# Shaping a helical minibinder against an SRPBCC family protein

The target is an SRPBCC family protein from Actinomycetota: MDGYCESTLSTPSERISRPMPTPTRVHVTHRFVSPPEVVFAALSEHENLGPLFLAKIGRVRDGDTSRNGVGSTRSLKLGPLPAFEETTITSEPNSLIEYRITKGGPLRGHWGVQKFTPTTDGGTELDYTIGFDAPVPGLAAIVGKALTSSISKNLSSLAP

The starting binder has 86 residues in three helices: QNDDDDDDEAELLQVAFFLLYAASFLEEFNNGDGDIDDLLRIFRILKRFARRFLGKFRPDDEEHREIAALAIRFAREFSRRVEERQ

A model of the two together, with the target as the first chain:
């Protein structure tokens, strides 16, 4: 990084208007006995995630500077449907993963966020949110409920 | 192990995700952007999912009723569009 200077921007014309985030459709919390480095590694490994998403997972490419870091991309195949791709946009070690659908799929404005917080007993609290919209809001809600249920049931398979 | 619950959830997710594909495609097709080969492919998949879903349909489940209504509407709309193209 070229040492970009952080400045306090107080001028409204310099603030790029961010698009409104799409609705949160999934919000799961989970307490792991495992420490953050174990949990973060497990969630970063794309091929582990099939049970969470009820999908067959493939690896499309490694990240820009590390195998599972920023730029790393997985394909997701839900039964006979066309595969779509999700790319890691943020990877802060042991702390934060953010990702987006970057190719395919019918979801609009998709985002995923996984926050990892150490607990006082040496474990990890995961706070996992996924947002998206869709052309049929009722179906978006149904997809969100199915993912919430599957993620809640299957997170424990990734680490104690 | 409770594999039956996972299979049902996977199928619900697949059907819901597919109907979102169908809805997005109908928007593109109505705007003149869609390909007829994709229309036919989506229609075949929709018929297959509708057949399977009817076998597991629970009429007292609100989500099942919503999905069934949408699937019927989309199947009718796709069929009409296919007939118009022919």
């Amino acid at each position: 990084m070229d040492g970009y200077c952080e400045s306090t921007l107080s001028t409204p014309s310099e603030r790029i208007s961010r698009p409104m985030p799409t609705p949160t459709r999934v919000h799961v919390t989970h307490r792991f006995v495992s420490p953050p480095e174990v949990v973060f590694a497990a969630l970063s490994e794309h091929e582990n995630l099939g049970p969470l998403f009820l999908a067959k997972i493939g690896r499309v490419r490694d990240g820009d500077t590390s195998r599972n870091g920023v730029g790393s991309t997985r394909s997701l195949k839900l039964g006979p449907l066309p595969a779509f791709e999700e790319t890691t946009i943020t990877s802060e070690p042991n702390s934060l993963i953010e990702y987006r659908i970057t190719k395919g799929g019918p979801l609009r404005g998709h985002w995923g966020v996984q926050k990892f917080t150490p607990t006082t007993d040496g474990g990890t609290e995961l706070d996992y949110t996924i947002g998206f919209d869709a052309p049929v809001p009722g179906l978006a809600a149904i997809v969100g409920k199915a993912l919430t249920s599957s993620i809640s049931k299957n997170l424990s398979s990734l680490a104690p | 192990q409770n594999d039956d619950d996972d299979d049902d959830e996977a199928e619900l997710l697949q059907v819901a995700f597919f109907l979102l594909y169908a809805a997005s495609f109908l928007e593109e097709f109505n705007n003149g952007d869609g390909d007829i080969d994709d229309l036919l492919r989506i229609f075949r998949i929709l018929k297959r999912f509708a057949r399977r879903f009817l076998g597991k349909f629970r009429p007292d489940d609100e989500e099942h009723r919503e999905i069934a209504a949408l699937a019927i509407r989309f199947a009718r709309e796709f069929s009409r569009r296919v007939e118009e193209r022919q």

The site is largely hydrophobic. A helical stretch of the target supplies Leu139, Ile142, Val143 and Ala146, with Lys145 and Lys153 offering charge. Around it lie Phe84 and loops bearing Leu54, Leu78 to Pro82, Pro106, Leu107 and Ala134 to Gly138.

All structures and binding effects here come from computation, not experiment. Each variant is compared with the template, the best design so far. Mutations always belong to the binder, and the residues they touch belong to the target.

## The first helix and its flanks

Variant 1 combines p.Leu13Phe, p.Phe17Met and p.Ile45Thr. Leu13 touches Leu54, Val143 and Ala146; Phe17 lies among Leu78, Leu81, Phe84, Pro106, Leu107 and Val143; Ile45 grazes Leu81. Are these mutations likely to make the binder stickier?

Result: Yes, likely stickier, and this becomes the template. Phe13 additionally reaches Leu78 and Leu147, Met17 keeps the old contacts except Leu81, and Thr45 meets Pro80. A ring at 13 beside a flexible chain at 17 may fill the hydrophobic surface better, though no mutation is isolated.

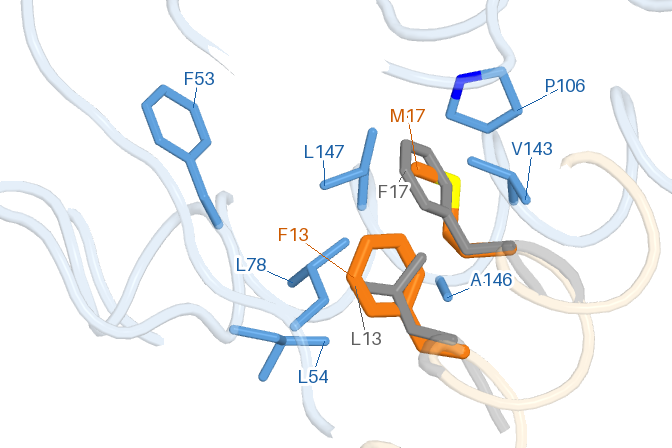
Mutations p.Leu13Phe and p.Phe17Met near Leu54, Leu78 and Val143, with old side chains gray, new ones orange and target residues blue. These views use one predicted model apiece and draw its polar contacts as dashes; the text counts only contacts that most of the models share.

Variant 2 brings p.Leu12Trp, p.Phe49Asp and p.Glu63Gln. Leu12 and Glu63 touch Ile142, Glu63 also forms a salt bridge with Lys145, and Phe49 rests on Pro80. What is the verdict?

Result: Strongly detrimental, by prediction. Trp12 finds no stable partner, Asp49 hardly reaches Pro80, and Gln63 loses Lys145. The binder's Met17 also leaves Phe84 and Leu107, so lost hydrophobic packing is a plausible cause.

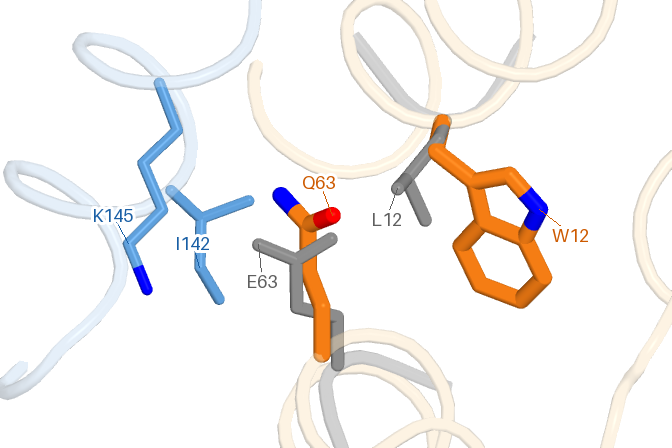
Mutations p.Glu63Gln and p.Leu12Trp with the target's Ile142 and Lys145.

Variant 3 carries p.Val15Ile, p.Glu28Arg and p.Glu66Thr. Of the old residues, only Glu66 steadily touches the target, at Gly138 and Ile142. Are they a help, a hindrance or neither?

Result: A predicted help, so all three are kept. Thr66 retains only Ile142, while Ile15 and Arg28 stay off the target. The contacts do not explain the gain.

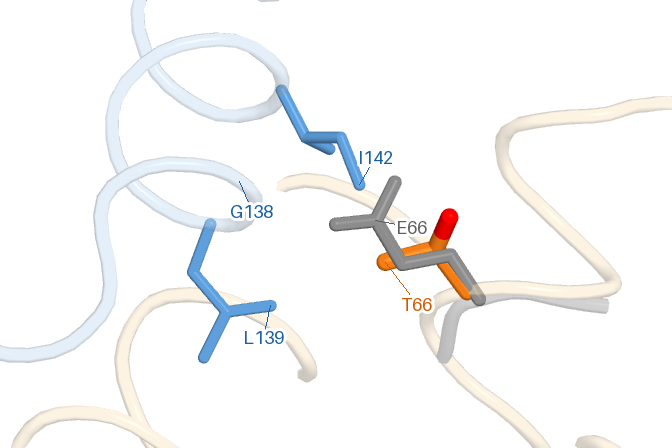
Mutation p.Glu66Thr with the target's Gly138, Leu139 and Ile142.

## The rim and the central patch

Variant 4 pairs p.Glu9Tyr with p.Glu63Trp. Glu9 hydrogen-bonds to Ser149 and forms a salt bridge with Lys153, while Glu63 pairs with Lys145. Is the binder likely to be stickier?

Result: No, likely less sticky. Tyr9 lies against Ser149 and Trp63 against Ile142 and Lys145, but both salt bridges vanish. Bulky rings apparently fail to make up for them.

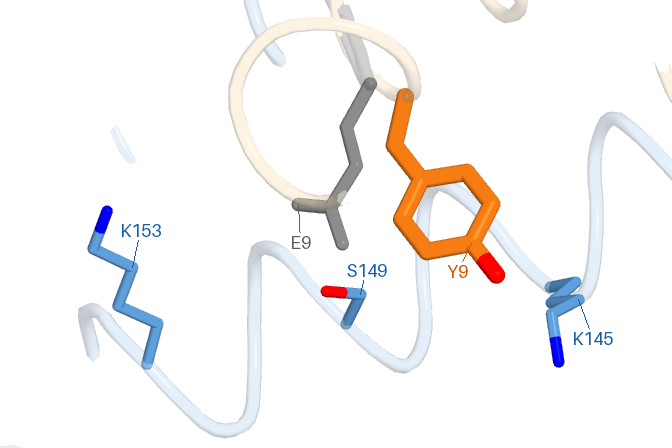
Mutation p.Glu9Tyr with the target's Lys145, Ser149 and Lys153.

Variant 5 introduces p.Gln1Arg, p.Phe49Tyr and p.Ile67Val. Gln1 has no regular partner, Phe49 touches Pro80 and Leu81, and Ile67 touches Ile142. Your verdict?

Result: Neutral in the prediction, so the template stays. Arg1 hydrogen-bonds to the backbone of Lys153, Tyr49 keeps only Pro80, and the shorter Val67 just brushes Leu139 and Ile142. Small gains and losses may cancel.

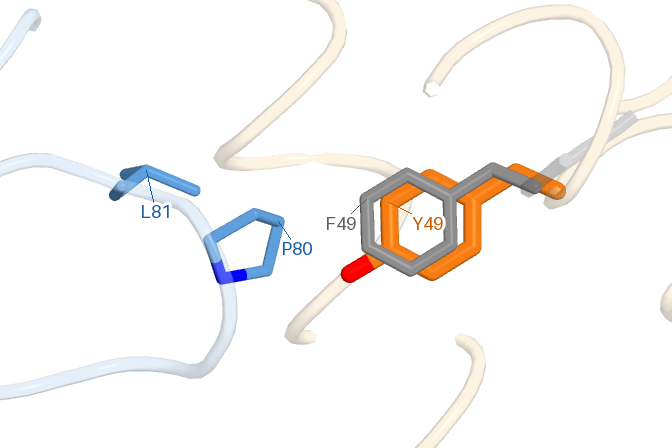
Mutation p.Phe49Tyr with the target's Pro80 and Leu81.

Variant 6 makes p.Leu19Ile and p.Leu20Phe. Both leucines touch Leu139, and Leu20 also meets Pro106 and Ala134 to Val136. Help, hindrance or neither?

Result: A large predicted hindrance. Ile19 keeps Leu139, and Phe20 reaches further, to Leu107, Asp133, Ala140 and Val143, but the binder's Met17 loses Phe84. The ring may crowd its neighbor, or branching at 19 may strain the helix. More contacts need not mean a better fit.

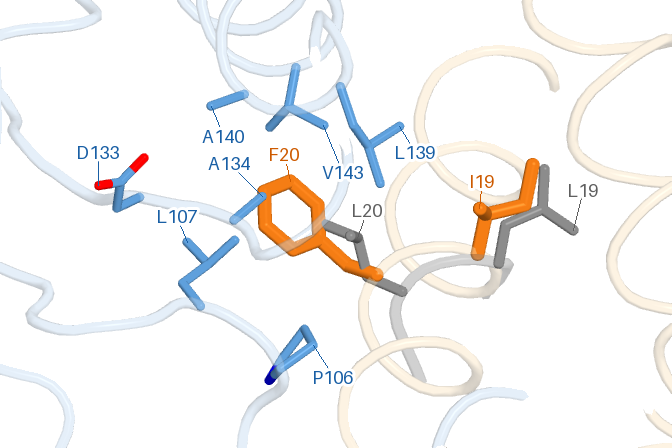
Mutations p.Leu20Phe and p.Leu19Ile near Pro106, Leu107, Leu139 and Val143.

Variant 7 joins p.Glu9Val and p.Phe74Tyr. Glu9 engages Ser149 and Lys153, whereas Phe74 makes no lasting contact. Is a stickier binder likely?

Result: Yes, likely stickier, giving a new template. Val9 sits on Ala146, Tyr74 skims Val136, and the binder's Asp6 now meets Lys153. A compact nonpolar group may suit the small alanine, and the salt bridge from position 9 appears dispensable.

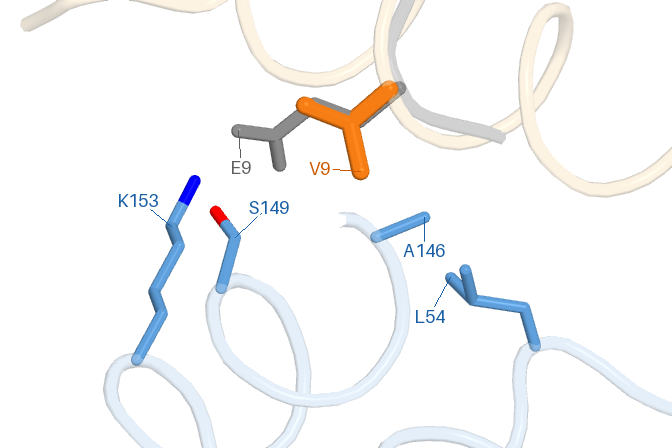
Mutation p.Glu9Val with the target's Leu54, Ala146, Ser149 and Lys153.

## Around the Pro106 and Val136 loops

Variant 8 applies p.Leu70Phe and p.Tyr74Trp. Leu70 covers Val136 and Leu139, and Tyr74 lightly touches Val136. What is the verdict?

Result: Computed to be neutral, and neither is kept. Phe70 has the same partners and Trp74 settles on Val136, while the binder's Asp6 loses Lys153. This edge seems to accept extra bulk without rewarding it.

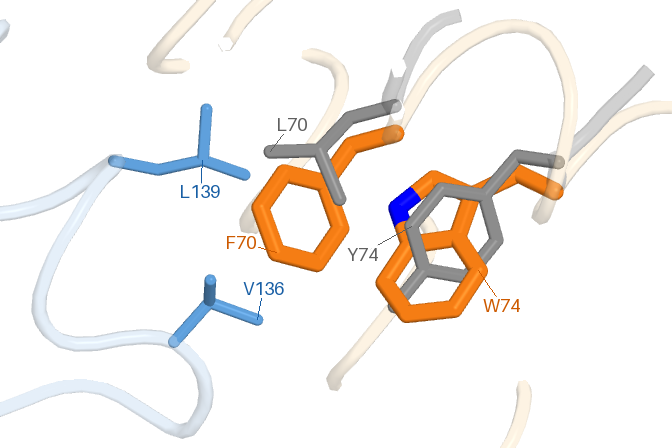
Mutations p.Leu70Phe and p.Tyr74Trp with the target's Val136 and Leu139.

Variant 9 combines p.Met17Ile, p.Leu20Ser and p.Glu63Arg. Met17 reaches Phe84 and nearby hydrophobic residues, Leu20 spans Pro106 to Leu139, and Glu63 pairs with Lys145. Do these help, hinder or neither?

Result: They are predicted to hinder severely. Ile17 trades Phe84 for Leu81, Ser20 holds only Pro106 and Pro135, and Arg63 loses Lys145. Serine probably leaves a hydrophobic space underfilled, and arginine may be repelled by the lysine.

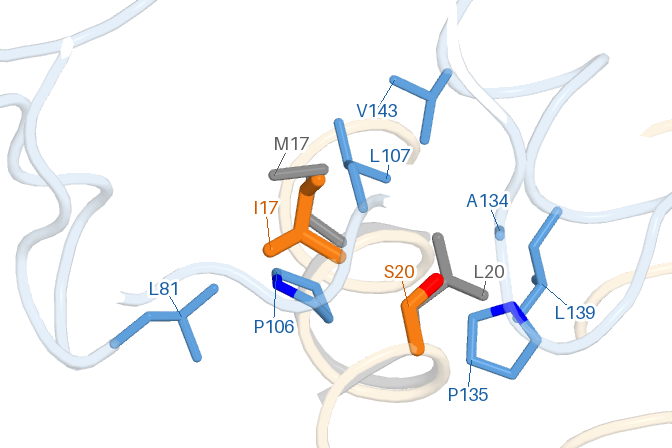
Mutations p.Met17Ile and p.Leu20Ser near Leu81, Pro106, Pro135 and Leu139.

Variant 10 pairs p.Leu20Ile with p.Leu70His. Both leucines touch Val136 and Leu139, and Leu20 adds Pro106, Ala134 and Pro135. Is the binder likely to become stickier?

Result: Yes, likely stickier, and the template takes both. Ile20 keeps Pro106, Ala134 and Leu139. His70 preserves the old packing and hydrogen-bonds to the backbone of Pro137. That bond may anchor the loop while isoleucine retains a suitable size, but their shares cannot be separated.

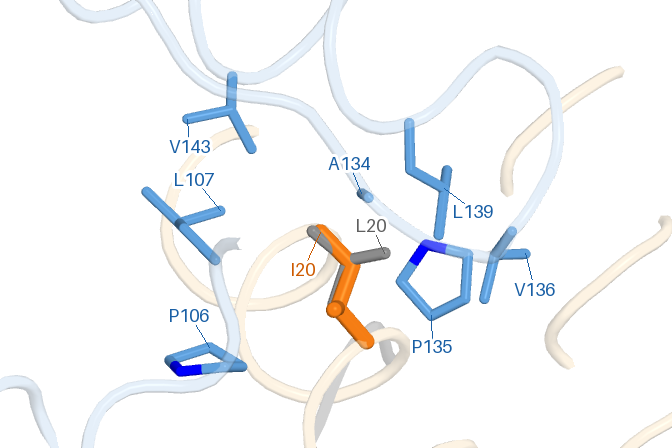
Mutation p.Leu20Ile near Pro106, Ala134, Val136 and Leu139.

Variant 11 carries p.Asn2Asp, p.Ser24Asn and p.Lys47Arg. Ser24 grazes Pro106 and Pro135, and the others have no steady partners. Your verdict?

Result: Neutral, as modelled, leaving the template unchanged. Asn24 hydrogen-bonds to the backbone of Pro106, while Asp2 and Arg47 remain unengaged. A peripheral bond may merely replace one to water.

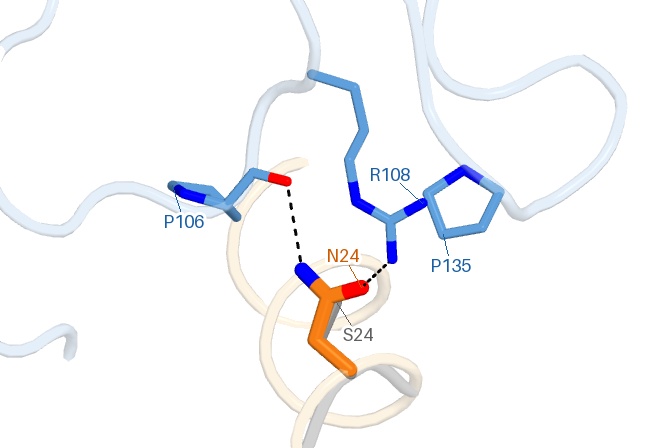
Mutation p.Ser24Asn with the target's Pro106, Arg108 and Pro135.

Variant 12 brings p.Phe18Met, p.Ile20Phe and p.Glu63Tyr. Phe18 touches Pro80 and Leu81, Ile20 sits between Pro106, Ala134 and Leu139, and Glu63 meets Ile142 and Lys145. Help, hindrance or neither?

Result: A major predicted hindrance. Met18 loses Pro80, Tyr63 keeps its neighbors without the salt bridge, and Phe20 extends to Leu107, Ala140 and Val143. As in variant 6, the binder's Met17 loses Phe84, strengthening the suspicion that a ring at 20 crowds the interface.

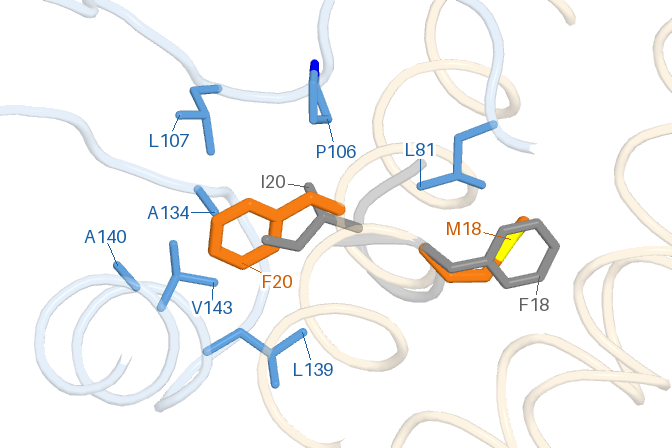
Mutations p.Ile20Phe and p.Phe18Met near Leu81, Pro106, Leu107 and Leu139.

## The first helix and the Pro80 loop

Variant 13 makes p.Val9Thr and p.Met17Phe. Val9 touches Ala146 and Ser149, and Met17 touches Leu78, Phe84, Pro106, Leu107 and Val143. Is stickier binding likely?

Result: No, the binder is likely less sticky. Thr9 keeps only Ala146. Phe17 adds Leu81, but the binder's Phe18 and Thr45 leave Pro80, and His70 loses its hydrogen bond. The rigid ring may shift the binder, or a hydroxyl at 9 may suit Ala146 poorly.

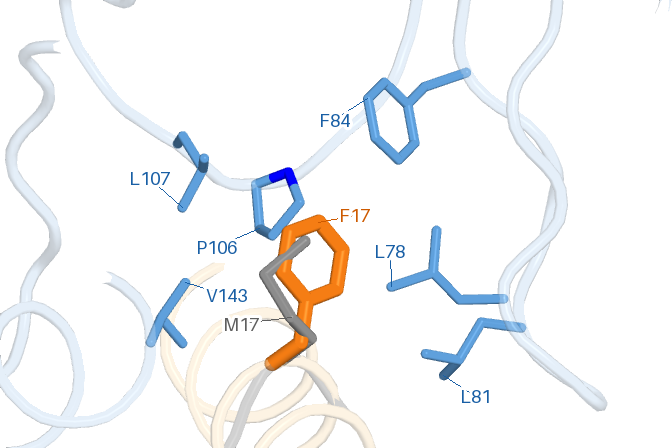
Mutation p.Met17Phe near Leu78, Leu81, Phe84 and Val143.

Variant 14 introduces p.Gln14Leu, p.Leu19Pro and p.Phe49Asn. Gln14 and Phe49 rest on Pro80, and Leu19 on Leu139. What is the verdict?

Result: Highly detrimental, by prediction. Leu14 adds Leu78 and Leu81, and Pro19 and Asn49 keep their partners, yet the binder's Met17 loses Phe84 and Leu107. Proline lacks the backbone hydrogen a helix needs and may distort this one.

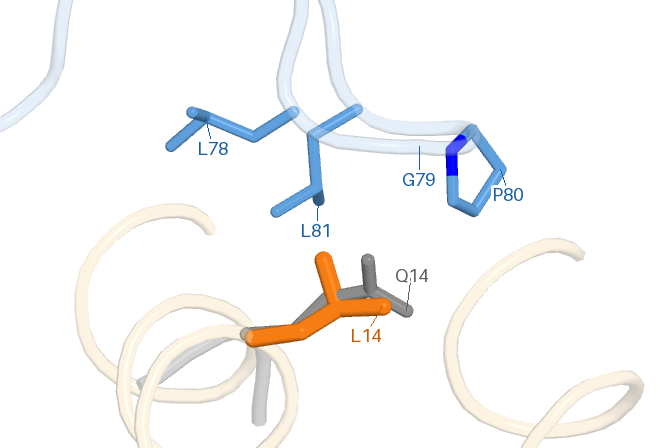
Mutation p.Gln14Leu with the target's loop from Leu78 to Leu81.

Variant 15 combines p.Leu19Pro, p.Ala23Ser and p.Glu27Ala. Leu19 touches Leu139, Ala23 grazes Val136, and Glu27 has no consistent contact. Are they a help, a hindrance or neither?

Result: A severe predicted hindrance. Pro19 still meets Leu139, Ser23 brushes Pro135 and Val136, and Ala27 stays clear. The binder's Met17 loses Phe84, and Phe18 loses Pro80 and Leu81. Proline, shared with variant 14, is the likeliest cause.

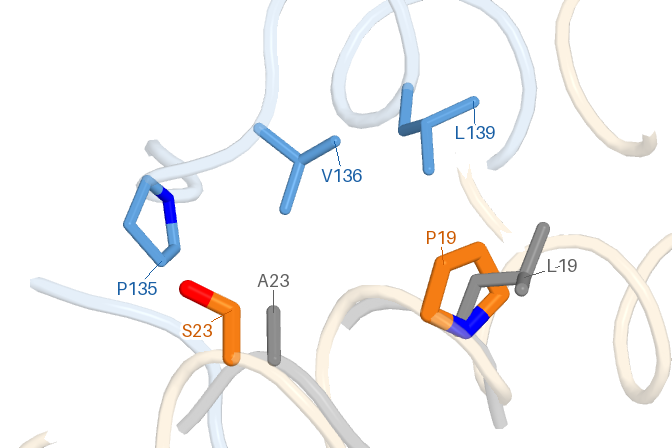
Mutations p.Leu19Pro and p.Ala23Ser with the target's Pro135, Val136 and Leu139.

Variant 16 pairs p.Tyr21Asp with p.Glu63Tyr. Tyr21 lies on Pro82 and Pro106, while Glu63 touches Ile142 and forms a salt bridge with Lys145. Are these likely to make the binder stickier?

Result: No, likely about unchanged, so neither is adopted. Asp21 keeps only Pro106, and Tyr63 lies against Ile142 and Lys145. Neither the ring at 21 nor the salt bridge seems essential, which points to positions 18 and 20 for the loss in variant 12.

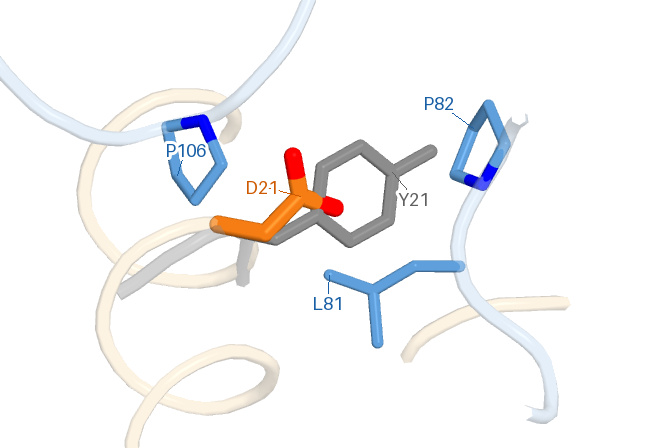
Mutation p.Tyr21Asp with the target's Leu81, Pro82 and Pro106.

## What this target wants

The best design is variant 10, which also inherits the mutations of variants 1, 3 and 7: QNDDDDDDVAELFQIAMFLIYAASFLERFNNGDGDIDDLLRIFRTLKRFARRFLGKFRPDDEEHRTIAAHAIRYAREFSRRVEERQ

It is predicted to be far better than the start, with a confidently modelled interface.

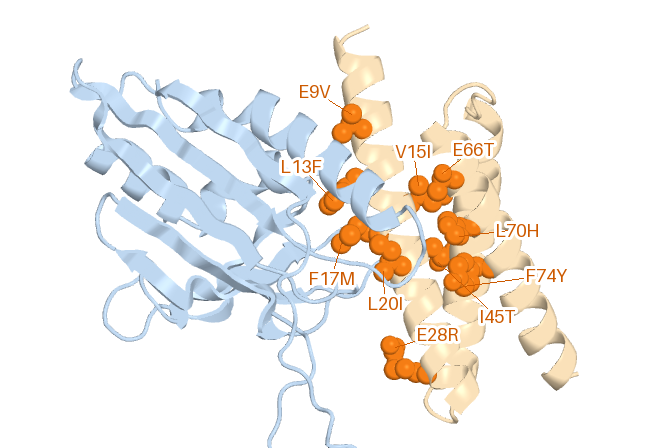
The final complex, with the target pale blue, the binder pale orange and side chains that differ from the start as orange spheres.

The predictions favor an intact first helix with carefully sized hydrophobic side chains, although every gain comes from grouped mutations. They prefer a small valine at 9 against Ala146, phenylalanine at 13 between Leu54 and Leu147, and flexible methionine at 17 reaching Phe84. Leucine at 19 and a medium aliphatic residue at 20, such as isoleucine, cover Leu139.

Around this core, the favored binder has aromatic rings at 18 and 49 against Pro80, Thr66 and Ile67 against Ile142, and His70 bonding to the backbone of Pro137. Asp6 and Glu63 pair with the target's Lys153 and Lys145, though tyrosine can be tolerated at 63.

The predictions argue against proline at 19, phenylalanine or serine at 20, small polar residues at 49 and arginine at 63. In every variant with a large predicted loss, binder position 17 loses its contact with Phe84, making that contact one to preserve.